Q: The target is a bacterial molybdenum cofactor carrier: MPRSAPRHHTVEKIISGGQTGVDRAALDIALELGIPCGGWCPKGRRAEDGVLPPRYPLAETEIGDYRQRTRRNVQAADGTLILTRGALGGGSALTRSLAGKLGKPCLVVNLAQDRNLRPVRTWIKTNGIGVLNVAGPRESGQSGIYDEARRFLTRMLGARKSGAQSPARRKKASTPST
The starting minibinder is: METERERALREFQEQRESLLRSLREGIAEAERKGGATAKLSRAYIRELEWLGEDYPQYRAIVEEDAAAIERAERRRR

In silico complex, binder last:
């Protein structure tokens, strides 16, 4: 393969399939932090908790099976991050398998073992990941995984905004309170 | 203890059965609404072809699935 320099040093867009659990946490965090988000969902905007609300900017695939949207999200991203507790199963195992077959970078983080951000941040830089696909178990498969994924992603993506002046603005804006 | 060969077969069969189940559901819904089924059938055939690319040792199985879908589509015309 020709040498190509990474074009991205930070995540610029989050995509997922919109399923409960890790997928949903990724979209919710992206929306809260103002990070562009998107991705593919199955025909009918299907998820285990019903039809995905319109606020999630996901495009529908042609079929209702989850394989097509999973492949498209892996293909559309520069790399795939899988957040899980313990071993991969179900849709998470499918996601890793598809990333491998498509030759796409894939990192698995076991939240039960290690929540250190350095390996993820190094992986993002090394692989030049601007568009990040986030995947993992649905909520019914690992109860509580949504909240754990939110906490991890908030730390991972919630770097203080460059040029953000919220603390400095508060001091200026709260002159009477001083 | 699951060998690599056994794992590949299990993964292939799970994905194949999910696709075929999803196809049956989608066709049934399209027929209830009086809609055409050809575009939907082609989309499932394409996904089965991708599955065969991912598991080349089982490609013949999904080729037969695709042929069966094509035959069923001809009968609906």
């Amino acid at each position: 393969m020709p040498r190509s320099a990474p074009r991205h040093h930070t995540v610029e867009k989050i995509i997922s399939g919109g399923q409960t659990g890790v997928d949903r946490a990724a979209l919710d965090i992206a929306l809260e932090l103002g990070i562009p988000c998107g991705g593919w969902c199955p025909k009918g905007r299907r998820a285990e908790d019903g039809v995905l609300p319109p606020r999630y900017p996901l495009a529908e695939t042609e079929i209702g099976d989850y394989r097509q949207r999973t492949r498209r999200n892996v293909q559309a991203a520069d790399g795939t991050l899988i957040l899980t507790r313990g071993a991969l199963g179900g849709g998470s195992a499918l996601t890793r398998s598809l990333a491998g077959k498509l030759g796409k970078p894939c990192l698995v983080v076991n939240l039960a073992q290690d929540r250190n951000l350095r390996p993820v941040r190094t992986w993002i830089k090394t692989n030049g990941i601007g568009v990040l696909n986030v995947a993992g178990p649905r909520e019914s498969g690992q109860s509580g995984i949504y909240d754990e994924a939110r906490r991890f992603l908030t730390r991972m993506l919630g770097a203080r905004k460059s040029g953000a002046q919220s603390p400095a603005r508060r001091k200026k804006a709260s002159t009477p309170s001083t | 203890m699951e060998t690599e060969r056994e794992r590949a077969l299990r993964e292939f069969q799970e994905q194949r059965e999910s696709l075929l189940r999803s196809l049956r559901e989608g066709i049934a819904e399209a027929e209830r609404k009086g809609g055409a089924t050809a575009k939907l059938s082609r989309a499932y055939i394409r996904e089965l072809e991708w599955l065969g690319e991912d598991y080349p040792q089982y490609r013949a199985i999904v080729e037969e699935d695709a042929a069966a879908i094509e035959r069923a589509e001809r009968r609906r015309r």

A: All structures and mutation effects here are computed predictions, not measurements.

Q: Would E11V+E25K+L51P+D54T in the binder help or hurt the interaction?

A: Hurt, badly, in the prediction, which finds no reliable binding mode. Binder D54 had formed salt bridges with target R67 and R71, which threonine cannot do. Proline may also distort the binder's second helix, where L51 rested against target R67.

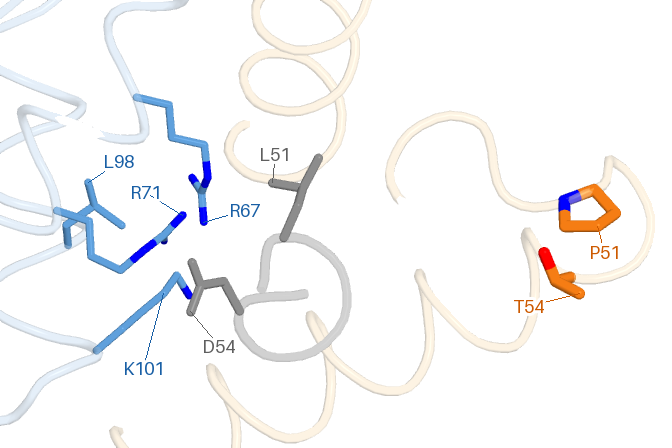
D54T and L51P on the parent's pose, with old side chains gray, new ones orange, and target R67, R71 and K101 blue. These views use one predicted model apiece and draw its polar contacts as dashes; the text follows the consensus of the predictions, so the two can differ.

Q: What is the predicted binding consequence of Q15M+E47R+L51F+Y55W?

A: Decline. It is steep, leaving the binder's placement uncertain. In the parent, Q15 on the first helix hydrogen-bonds to target R67, and E47 on the second pairs with target R71, which would probably repel an arginine.

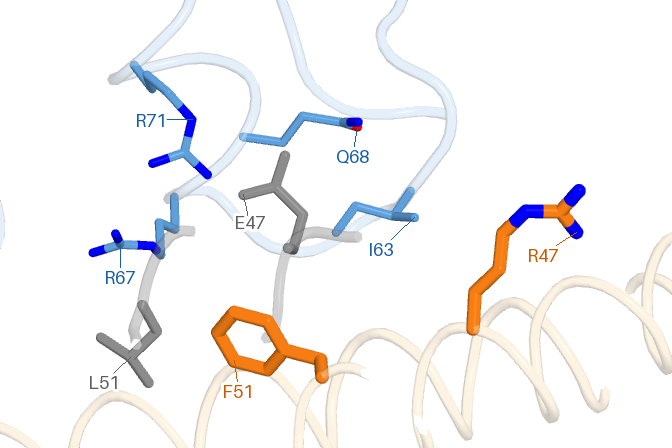
E47R and L51F on the parent's pose, near target R67 and R71.

Q: Is L19A+E47A+L51E affinity-enhancing, affinity-reducing or affinity-neutral?

A: Strongly affinity-reducing, as modelled, with no dependable complex. The alanines trim side chains that lay against target D65, I63 and Q68, and remove the salt bridge to target R71.

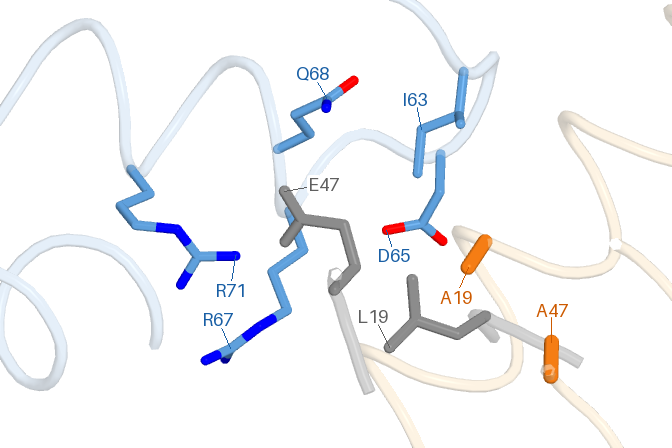
E47A and L19A on the parent's pose, near target I63, D65 and R71.

Q: Does Q15R+S22F+E47Y+L51Q help or hurt?

A: It is predicted to hurt greatly, and no clear docking emerges. Phenylalanine cannot keep binder S22's hydrogen bond to the target D65 backbone, and arginine at 15 would face target R67, a like charge.

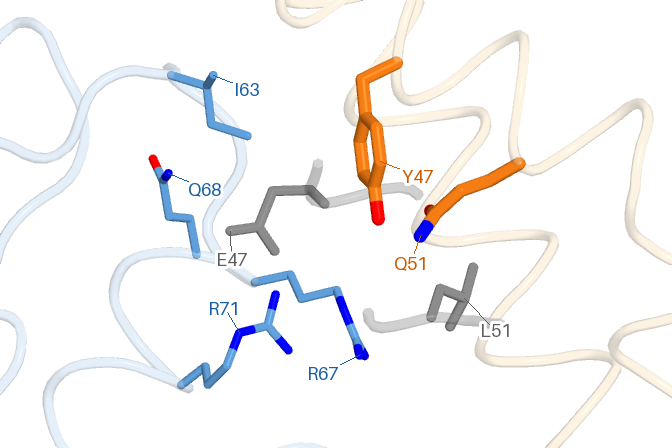
E47Y and L51Q on the parent's pose, near target R67 and Q68.

Q: A verdict on S18D+A43W+E47M+L51I?

A: Decline. The computed drop is large and the arrangement unresolved. Binder S18 had hydrogen-bonded to target D65, which aspartate may repel, and methionine removes the charge at 47.

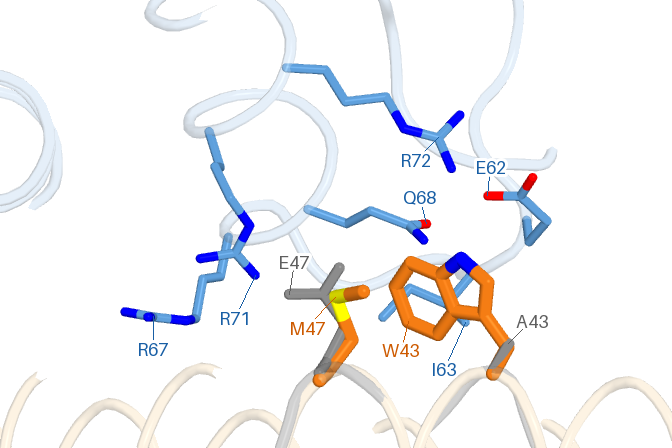
E47M and A43W on the parent's pose, near target E62, I63 and R71.

Q: How would you categorise L19H+L40N+A43M?

A: Sharply affinity-reducing in the prediction, without a trustworthy placement. Binder L19 lay against target D65, while L40 and A43 only grazed target E62 and I63. Making both leucines polar may cost useful packing.

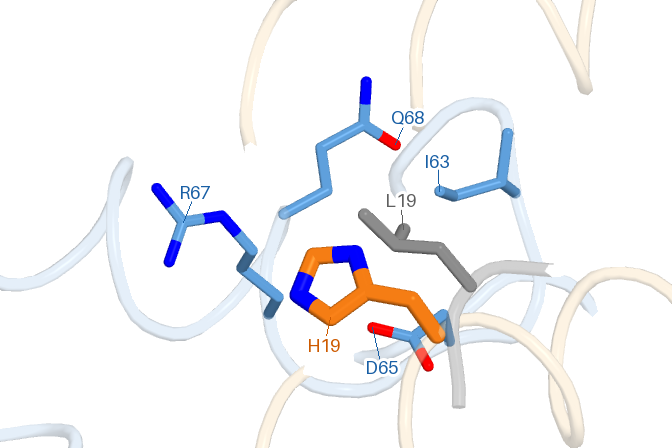
L19H on the parent's pose, near target D65 and R67.

Q: Would S18N+E25R+E31Q help or hurt?

A: Help, by prediction, so this candidate becomes the parent. These first-helix sites hardly explain it: N18 loses the hydrogen bond to target D65, R25 sits near the like-charged target R46, and Q31 makes no lasting contact. Elsewhere, binder Y44 gains a hydrogen bond to the target G64 backbone.

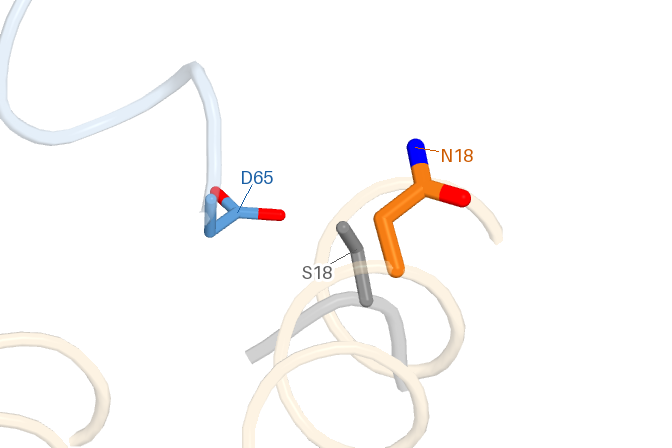
S18N beside target D65.

Q: What follows from N18Q+L19M+Y44L?

A: Decline. Predicted binding falls steeply, with no settled complex. Binder Y44 had leaned on target I63 and bonded to the neighbouring backbone, and leucine lacks its ring and hydroxyl. The other two mutations, facing target D65, may contribute.

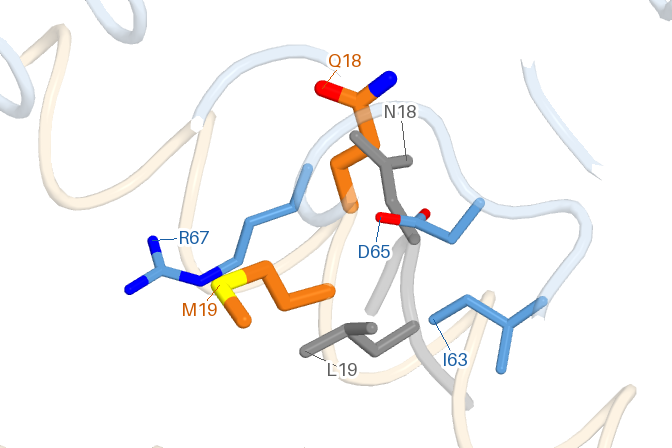
L19M and N18Q on the parent's pose, near target D65 and R67.

Q: Which category fits E14H+Y44I+D54Q?

A: Heavily affinity-reducing, as computed, and the docking is uncertain. Binder E14 only brushed target G90, so likelier causes are losing Y44's hydrogen bond and D54's salt bridge to target R67.

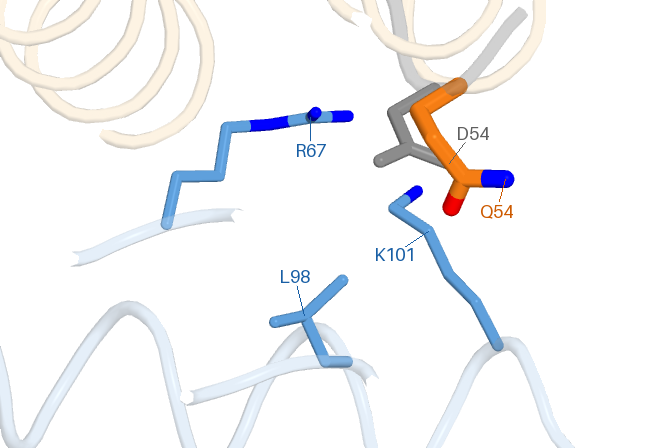
D54Q with target R67, L98 and K101.

Q: Does Q15W+L19R+A43M+E47N help or hurt?

A: It is expected to hurt severely, leaving no convincing fit. Binder Q15 had hydrogen-bonded to target R67, and E47 paired with target R67 and R71. Removing an acid while adding arginine probably suits this basic patch poorly.

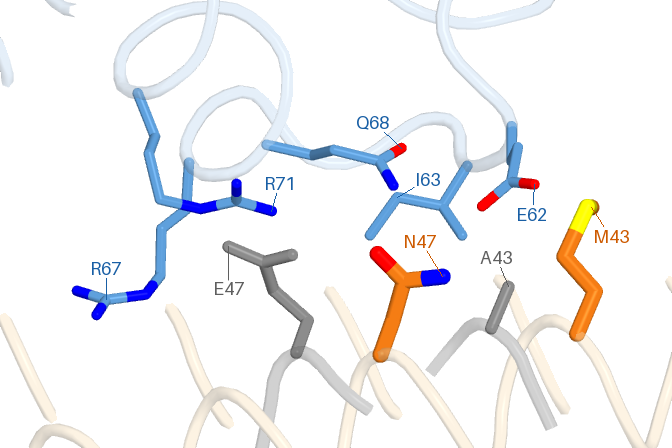
E47N and A43M on the parent's pose, near target I63, R67 and R71.

Q: Your a verdict on N18S+S22G+W50E+A67E?

A: Decline, in the prediction. Binder S18 regains its hydrogen bond to target D65, but G22 loses hold of that residue, and glycine may loosen the helix. Binder E50 and D54 form salt bridges to target R71 while E47 loses its own, so new ion pairs need not bring a net gain.

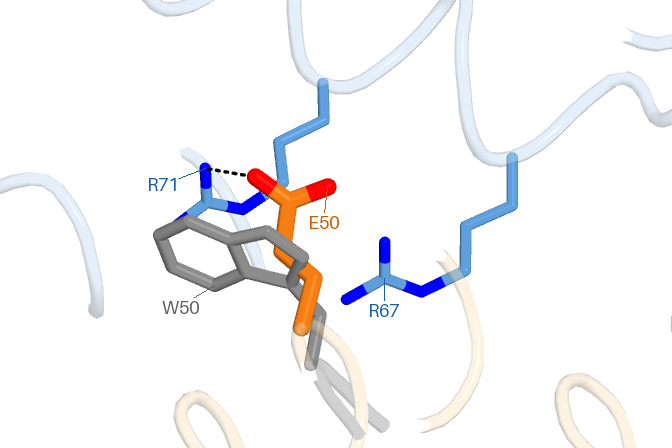
W50E with target R67 and R71.

Q: How do you classify G26D+E49R+L51V+Q57E?

A: Affinity-enhancing, as modelled, and it becomes the parent. On the binder's first helix, D26 pairs with target R46 and hydrogen-bonds to the target G64 backbone, where glycine made no stable contact. Binder E29 also pairs with target R46, and L40 settles against target K43. The smaller V51 still meets target R67, while R49 and E57 stay out of contact. D26 plausibly contributes, but no candidate isolates it.

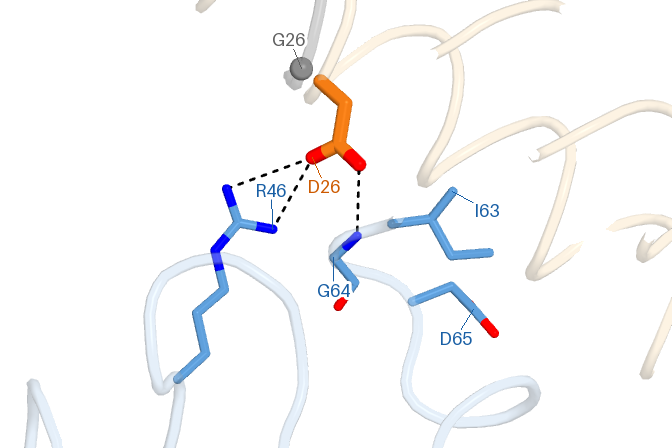
G26D with target R46 and G64.

Q: Would S22V+A43E+E47R help or hurt?

A: Hurt, considerably, with the binder predicted to sit differently. V22 and E43 make no lasting contact, and position 47 trades salt bridges with target R67 and R71 for a glancing touch on target T126 and N127. Charge repulsion is a reasonable suspect.

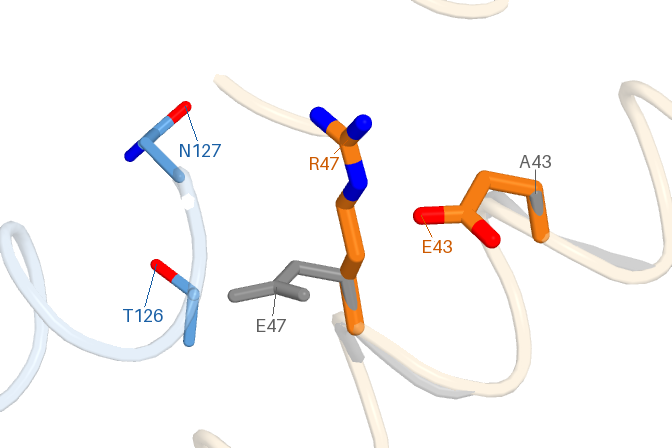
E47R and A43E near target T126 and N127, with the parent laid onto the candidate's pose.

Q: What verdict describes N18S+W50L?

A: Improvement. This predicted gain makes it the parent. S18 again hydrogen-bonds to target D65, and L50 rests against target R71 as tryptophan did, although binder D26 and E29 lose their salt bridges to target R46. A compact hydrophobic side chain seems sufficient against the arginine's stem, but either mutation could carry the gain.

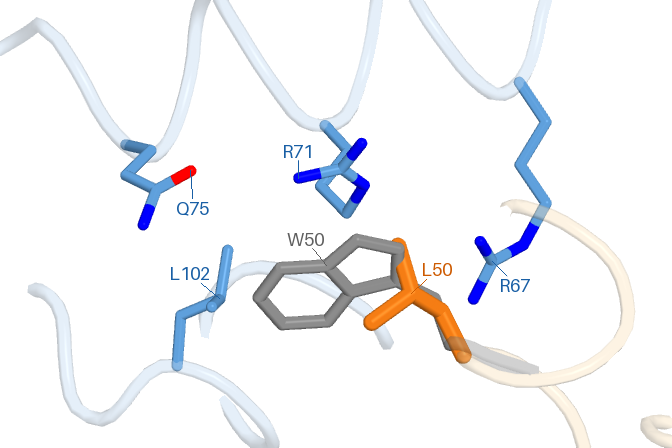
W50L with target R67, R71, Q75 and L102.

Q: Which category does E11D+R25N+A43D+E47L fall into?

A: Markedly affinity-reducing, by prediction, with no reliable placement. Leucine might preserve binder E47's packing against target I63 and Q68, but not its salt bridge to target R67. Binder D43 would also bring an acid near target E62.

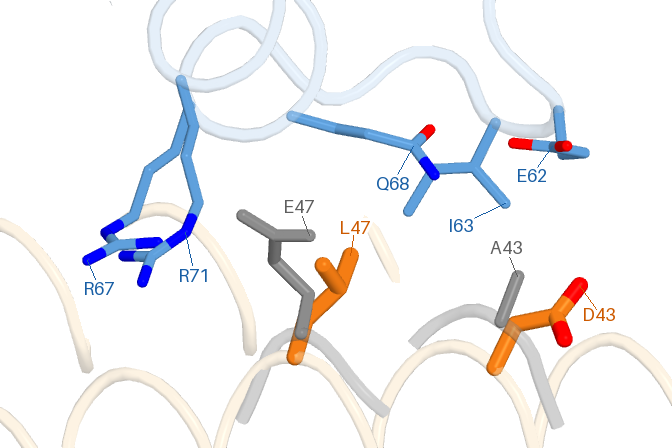
E47L and A43D with target E62, I63 and R67.

Q: Does R32A+V51L+Y55F+V62T help or hurt?

A: It hurts predicted binding substantially. In the binder's loop, F55 loses tyrosine's contact with target K101, while L51 still touches target R67, and positions 32 and 62 remain off the interface. Binder S22 and Y44 lose hydrogen bonds to target D65, with Y44 switching to target G64, suggesting a shifted fit.

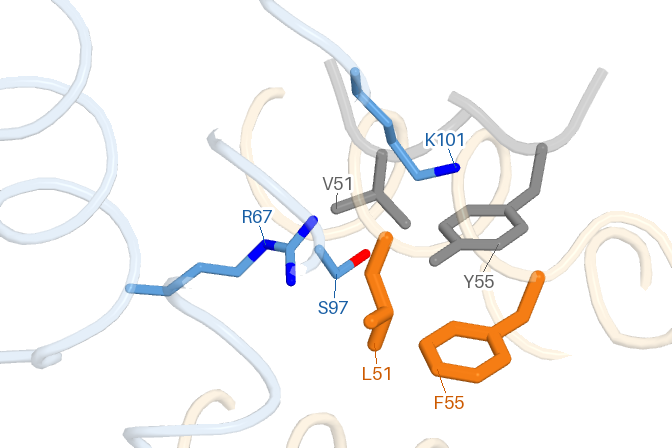
V51L and Y55F with target R67, S97 and K101.

Q: What does E11K+D54S do?

A: Decline. The modelled loss is large. Binder S54 hydrogen-bonds to target K101 but gives up the salt bridge to target R67, and K11 loses a faint touch on target S97. Binder Q15, L19 and Y44 also shed contacts. The missing acid at 54 is the likelier cause.

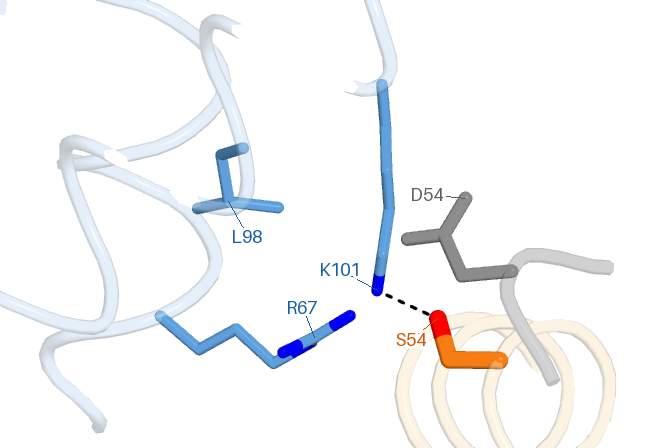
D54S with target R67, L98 and K101.

Q: Is R25E+L40Y+V51Y+D54Y enhancing, reducing or neutral?

A: Greatly affinity-reducing, as computed, with no credible complex. Tyrosines may crowd the places where binder L40 met target K43 and V51 met target R67, and position 54 again loses its charge.

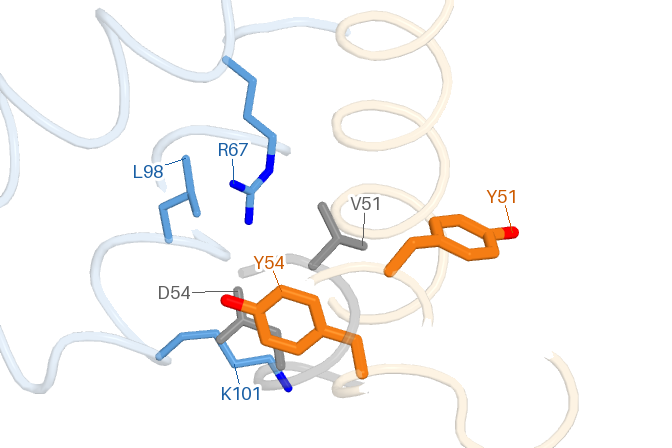
D54Y and V51Y on the parent's pose, near target R67 and K101.

Q: Which design comes out best overall?

A: The one made by N18S+W50L, predicted to bind far better than the start. It carries E25R+G26D+E31Q+E49R+W50L+L51V+Q57E, with serine restored at 18: METERERALREFQEQRESLLRSLRRDIAEAQRKGGATAKLSRAYIRELRLVGEDYPEYRAIVEEDAAAIERAERRRR

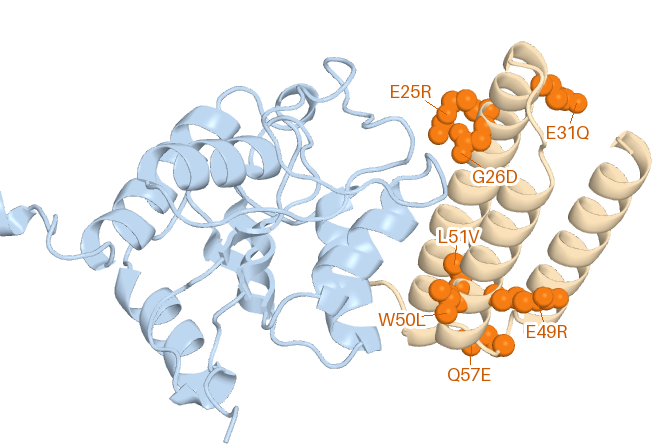
The final complex, with the target pale blue, the binder pale orange, and side chains that differ from the start as orange spheres.

Q: What does this target want from a binder?

A: The predictions favor acids at binder positions 47 and 54, facing the basic patch of target R67, R71 and K101. Around them, Q15 offers a hydrogen bond to target R67, compact hydrophobic L50 and V51 lie against the target arginines, and Y55 meets target K101.

Along the target loop from E62 to D65, they favor small hydrogen-bonding serines at binder 18 and 22, leucine at 19, aspartate at 26 and tyrosine at 44. Binder R46 pairs with target E62, and binder L40 rests on target K43.

They disfavor replacing either key acid or Y44, which always accompanies a large predicted loss, and suggest avoiding proline or glycine at helical contact sites. Because mutations always come in groups, each single-position preference remains an inference.